# Shaping a Minibinder for Ribosomal Protein L6

The target is protein L6, a component of the large (50S) ribosomal subunit, here from a bacterium of the candidate phyla. The binding site is a patch of β-strands, together with neighboring loops and part of a helix.

Target sequence: MSKNRFRPVSIPKQVKISVEDSIIKVGGPLGNLERKIGSKVQVVVEQDQIAVKALENTKTAAAQQGTMRSLILNMIDGVVKGFEKTLIIEGTGYRAQMSGAGLQLFLGYSKPKTVAIPKDIKCELKVVKSAEKGDLTYITLKGVDKQKVGDVAALVKKTRKPDPYKHKGVRYADEVLRKKIGKRAVVQA

Starting binder, a 66-residue helical miniprotein: SPERRERRSARARAALRPYFERLLAEGRRDLTPQEVFELLARDRPELVEDIHVVWGFADVWREYFQ

The predicted pose of the binder on its target:
């Protein structure tokens, strides 16, 4: 059936799991993570798999069960493979540089924008020439914590959202940008 | 707890040091954490069964390989 929340999660051989004081800890080659276990679920660690059991037959417990299972999968993937998110800066004169512990973005504002980069997130910059679009700056964020990588990426993107007419700004590399042609009836008619 | 974290790091460092120093003496400097972990699991399986070693592995890897 399609009740994924009941399926056990396999533990790769590179991963060590412990549950103590209602905290699950996951360790692997790239680091370690921990999360509090929800009050309506129990995490049972067996020889080579993890099961999340709801402690009561309620919607809240079922939701906590599914959420905890997904978090465990993400923690395992994070400590073994890692997560990354890539953003692209597009626009004439737009650029970025690392300055101290932060990412400094030059996006046409009167002062550069700075985004703090946590110690456990690696930030790599690369300028790529594109015949169609000129120089593009790629910002790659890497870490073991999927949510933290995503949160930092979102902060970077918010510094200058893409202009739908010219695509200038900061976008995710895998984002499909919808080009708007101004007032559509005027331009196309 | 900071004290518990510090003790775990010291345990992992002491356990991993002889093996990491051997890899570096053999000229194997450009291995990823995953590659080193796989070699460790093959050559010193008792170390990867020690959860305190696993918890500190990435930090110690960065000390030696970066």

At the outset, helix 4 of the binder lies across the site. Its I51 touches target K16, V54 touches target K16 and G27, and W55 rests on target K25 while making a backbone hydrogen bond to target N32. Farther along, F57 and A58 meet the target's loop residues P29 and L30, respectively.

From helix 2, P33 and Q34 also cover target L30, Q34 hydrogen-bonds to the backbone of target V80, and F37 lies against target Q14 and P29. In helix 3, E49 forms a salt bridge with target K16.

Every structure and binding effect described here is predicted by computation, and none is measured. Each step makes one or more replacements in the template, the best design so far, and is judged against it. Replacements always refer to the binder.

## Around the target's P29 loop

Step 1. Where F57V is made, the binder's predicted affinity falls sharply. In the template, the F57 ring extends from helix 4 to target P29, whereas the variant cannot be placed reliably on the target. Aromatic rings pair well with proline, and valine is probably too short to reproduce that contact. The template is unchanged.

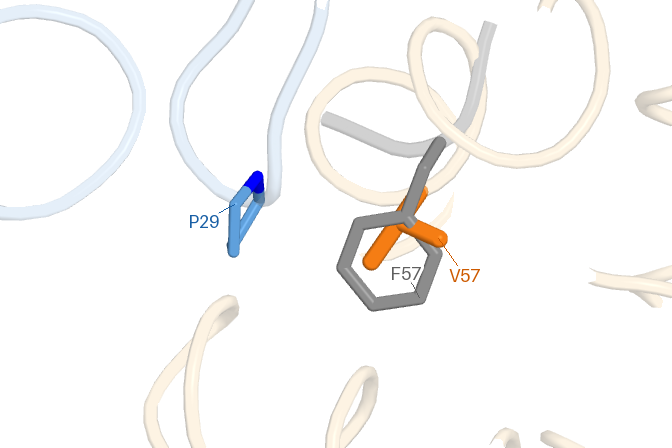
F57V beside target P29, with the variant overlaid on the template's pose, the old side chain in gray, the new one in orange and the target's residues in blue. Here and below, any dashes link polar atoms that lie close in one sampled model; the description keeps to bonds found in a majority of the models.

Step 2. Q34M/F37I/W55D seems to diminish predicted affinity greatly, and is discarded. It removes the amide at target V80, the ring on target Q14 and P29, and the indole over target K25, and no dependable binding arrangement remains. Because helices 2 and 4 change together, the loss cannot be assigned to one replacement.

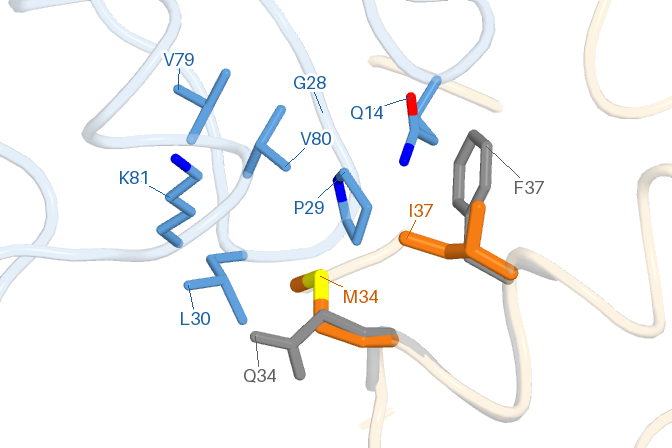
Q34M and F37I overlaid on the template's pose, near target Q14, P29, L30 and V80.

## The periphery and the approach to target K16

Step 3. In the P18A variant, the binder's modelled hold on the target is stronger. Position 18 lies in helix 1, where neither residue makes a lasting contact with the target, although binder V54 gains one with target G28. Proline lacks the backbone NH used in helical hydrogen bonding, so alanine may help indirectly by steadying the fold. This variant becomes the template.

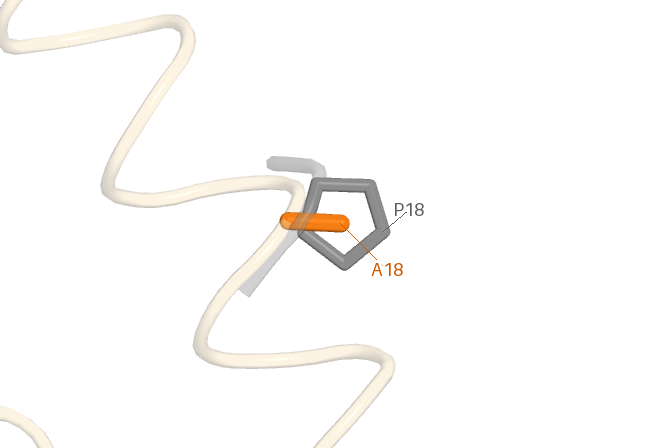
P18A in binder helix 1, with no target residue near enough to be drawn.

Step 4. Once V48A is introduced, the binder is expected to bind the target about as before. Valine and alanine alike only graze target K16 from helix 3, which suggests that this side chain contributes little to the interface. A new contact between binder P33 and target P29 brings no clear benefit, and the template keeps V48.

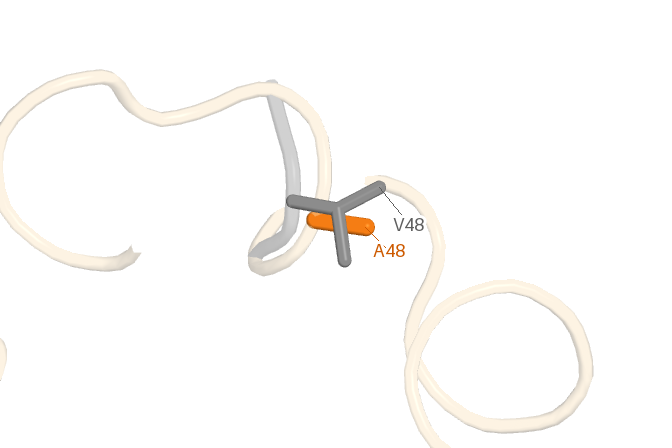
V48A in binder helix 3, with no target residue within drawing distance.

Step 5. Where V36A/I51K/H52Y is made, computed affinity climbs. Positions 36, in helix 2, and 52, in helix 4, have no persistent target contact before or after. K51 lies against target K16 as isoleucine did, plausibly through the hydrocarbon portion of its side chain, since the two tips carry like charges. Binder W55 gains a hydrogen bond to the backbone of target K16, while V54 loses touch with target G27.

These contacts do not reveal which replacement helps. All three pass into the template.

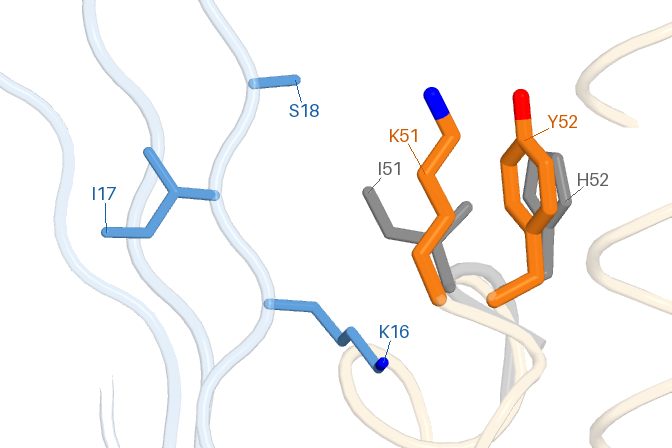
I51K and H52Y beside target K16, I17 and S18.

## Helices 2 and 4 against the loops

Step 6. A58G seems to weaken predicted binding severely. The alanine methyl group in helix 4 sits against target L30, but glycine gives up that contact and merely brushes target P29. Binder W55 also stops packing against target N32. The likely cost is twofold: a gap in a nonpolar contact and a more flexible helix. A58 is retained.

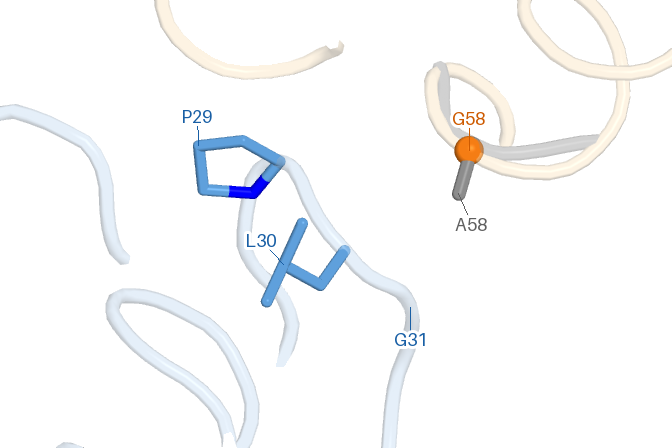
A58G opposite target P29, L30 and G31.

Step 7. In the F37W variant, the binder's computed hold on the target is weaker. Tryptophan reaches target Q14 and P29 from helix 2, just as phenylalanine does, but the contacts of helix 4 shift. Binder V54 trades target G28 for G27, and W55 loses both its contact with target G27 and its hydrogen bond to target K16. The larger ring may alter how the whole binder sits. The template keeps F37.

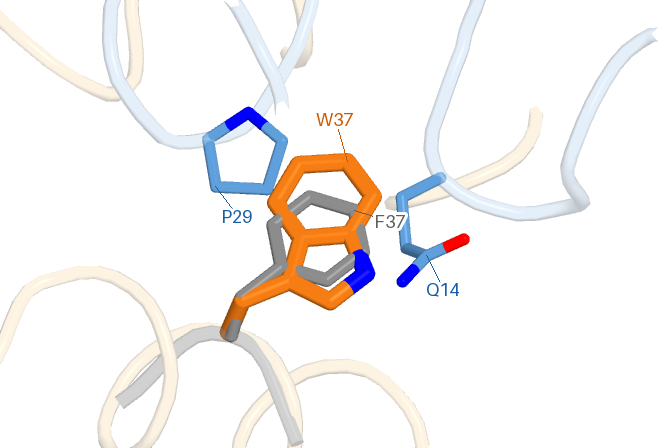
F37W against target Q14 and P29.

Step 8. Once V54W/F57V/R62M is introduced, the binder is predicted to bind far more loosely. In the template, these helix 4 residues respectively touch target K16 and G28, cover target P29 and skim target L30. The variant finds no well-defined position and is dropped. F57V was damaging alone and could account for the result, so little can be concluded about the other two replacements.

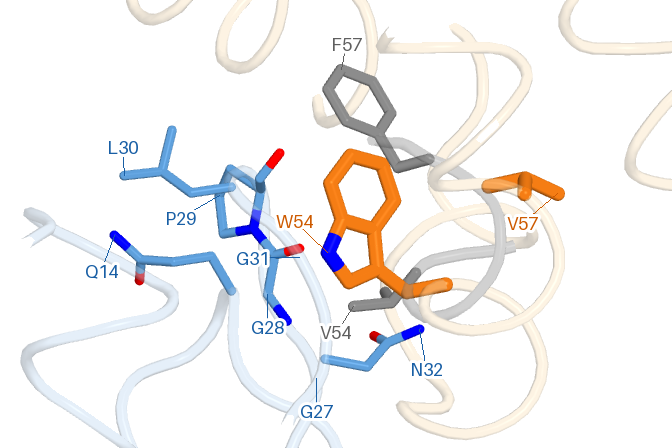
V54W and F57V overlaid on the template's pose, with target Q14 and the stretch from G27 to N32.

Step 9. Where A58Q is made, modelled affinity declines. Glutamine keeps the contact with target L30 and adds one with target G31. However, binder Q34 loses its hydrogen bond to target V80, and W55 parts from target G27. Read alongside A58G, this suggests a space that suits a methyl group, with a longer side chain fitting only at the expense of other contacts. Alanine stays.

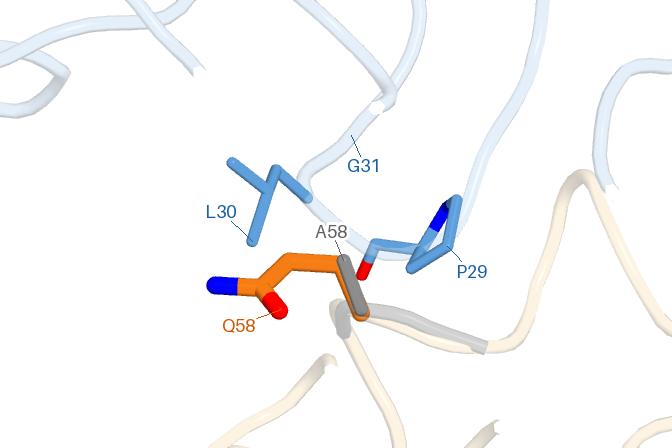
A58Q opposite target P29, L30 and G31.

Step 10. Q34K/K51V/A58G seems to reduce computed affinity drastically. The replaced residues supplied the hydrogen bond to target V80 and contacts with target K16 and L30, and the variant yields no trustworthy complex. A58G alone already causes a large loss, which obscures any effect at positions 34 and 51. None of the three is kept.

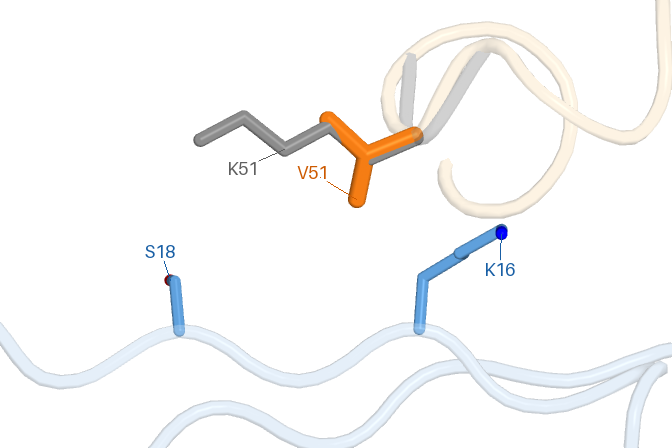
K51V overlaid on the template's pose, beside target K16 and S18.

## The strand surface and its borders

Step 11. In the V54R variant, the binder's predicted hold on the target is much weaker. Valine in helix 4 nestles against target K16 and G28, whereas arginine leaves the binder without a reliable placement. Because glycine has no side chain, the helix can approach the target backbone closely here. Arginine is probably too long for that space, and it brings a positive charge near target K16. V54 remains.

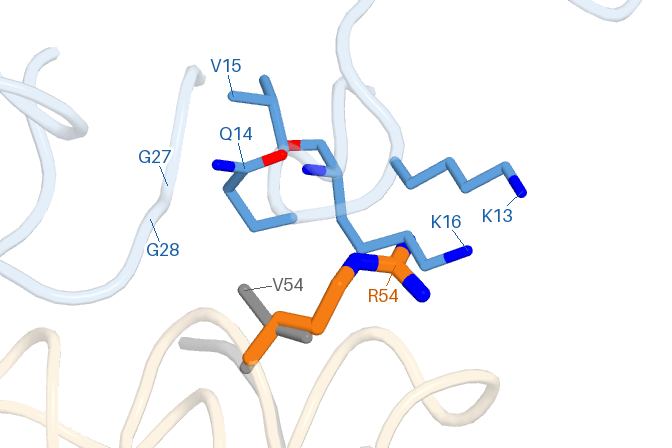
V54R overlaid on the template's pose, among target Q14, K16, G27 and G28.

Step 12. Once V54E is introduced, the binder is expected to bind much more loosely. Glutamate could in principle pair with target K16, yet no convincing interface replaces the valine contacts with K16 and G28. Since both charges fare badly, repulsion alone is an unlikely explanation. More probably, this close-fitting spot disfavors longer side chains whose charged ends need water. The template is unchanged.

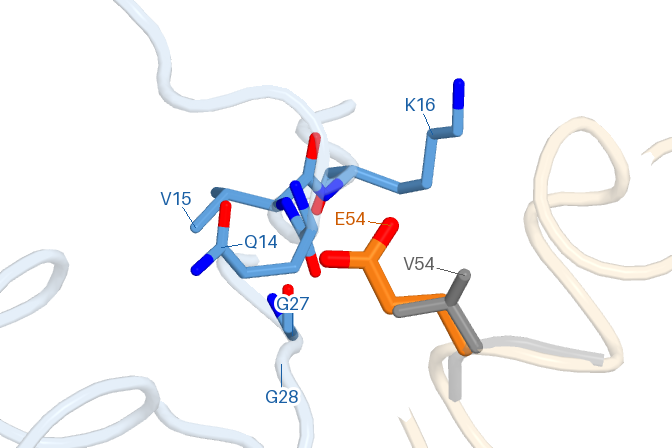
V54E overlaid on the template's pose, among target Q14, V15, K16, G27 and G28.

Step 13. Where F37Y is made, predicted affinity drops. Tyrosine touches target Q14 and P29 as phenylalanine does, so the contacts do not explain the difference. Tyrosine and tryptophan both add bulk and a polar group, and either property may be unwelcome at this helix 2 position. F37 is again retained.

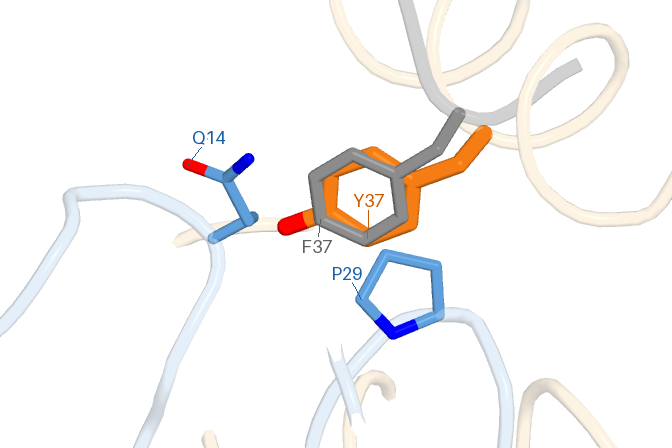
F37Y against target Q14 and P29.

Step 14. W55F seems to enhance modelled affinity. In the current template, this helix 4 tryptophan lies on target S18, G27 and N32 and hydrogen-bonds to the backbone of target K16. Phenylalanine gives up that bond but keeps the three packing partners and the backbone hydrogen bond to N32. It also packs against target K16 and K25, and binder V54 regains target G27.

The smaller ring appears to settle more evenly across the strands, where the hydrocarbon stems of the lysines offer nonpolar surface. W55F joins the template.

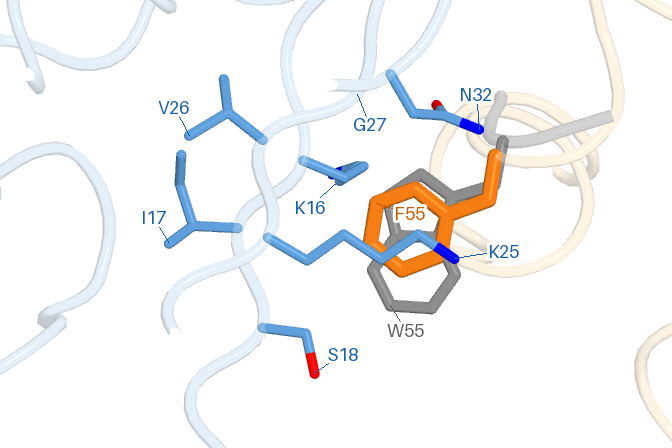
W55F over target K16, S18, K25, G27 and N32.

Step 15. In the V48A/V54T/A58G variant, the binder's computed hold on the target is far weaker. The template's V48 grazes target K16, V54 covers target K16, G27 and G28, and A58 meets target L30. The variant has no dependable bound position and is set aside. Individually, V48A made little difference and A58G was very costly, so glycine may be sufficient cause. The effect of threonine is unresolved.

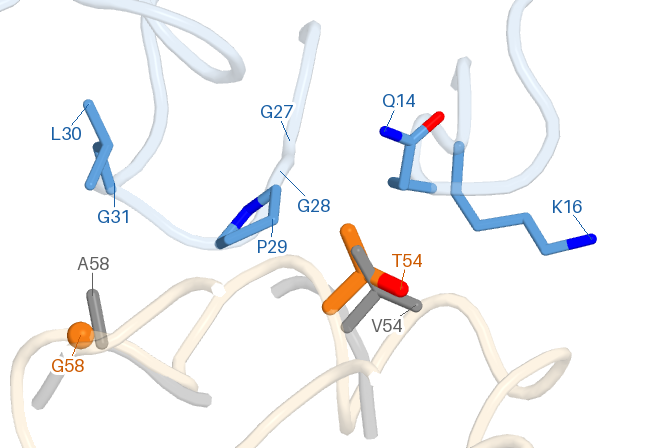
V54T and A58G overlaid on the template's pose, near target K16, G27, G28, P29 and L30.

Step 16. Once E49P is introduced, the binder is predicted to bind the target far more loosely. The glutamate in helix 3 forms a salt bridge with target K16, and with proline in its place no reliable complex emerges. Proline both removes the charge and constrains the backbone, and this step cannot separate the two effects. E49 is kept.

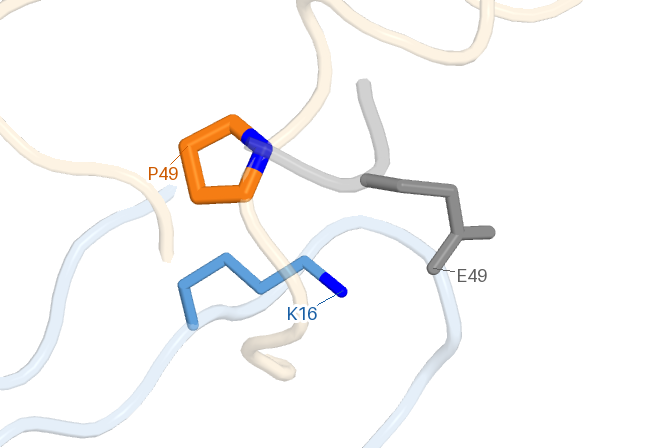
E49P overlaid on the template's pose, beside target K16.

## The assembled interface

The best design is the template established in step 14, which carries P18A/V36A/I51K/H52Y/W55F. Its predicted binding is far better than that of the starting binder.

Final sequence: SPERRERRSARARAALRAYFERLLAEGRRDLTPQEAFELLARDRPELVEDKYVVFGFADVWREYFQ

Its interface is modelled with confidence. Helix 4 runs from target K16 across the strands to target P29 and L30, while helix 2 covers the same loop and reaches target Q14. Two salt bridges complete the arrangement, joining binder E49 to target K16 and binder R5 to target E20.

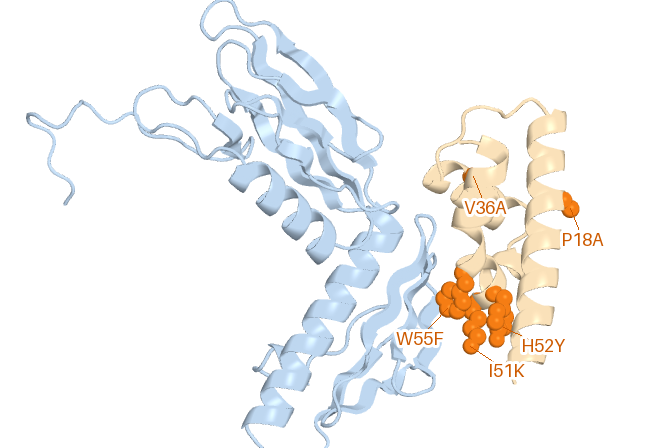
The final complex, with the target in pale blue, the binder in pale orange and the side chains that differ from the start as orange spheres.

## What the L6 site asks of a binder

The predictions favor a closely fitted nonpolar face on helix 4. It consists of a compact valine at 54 over target G27 and G28, phenylalanine at 55 across the strands, an aromatic ring at 57 on target P29, and alanine at 58 against target L30. On helix 2, they favor phenylalanine at 37 over the larger aromatics. P33 and Q34 cover target L30, although neither is tested individually.

Around this core, the predictions support keeping glutamate at 49 opposite target K16 and using alanine rather than proline at 18. They support A36, K51 and Y52 only as a group.

They disfavor charged residues at 54, shortening 57 to valine, glycine or glutamine at 58, and proline at 49. Extra bulk brings no predicted benefit at 37, 55 or 58, which suggests that this surface rewards side chains that fill their own space while leaving their neighbors' contacts in place.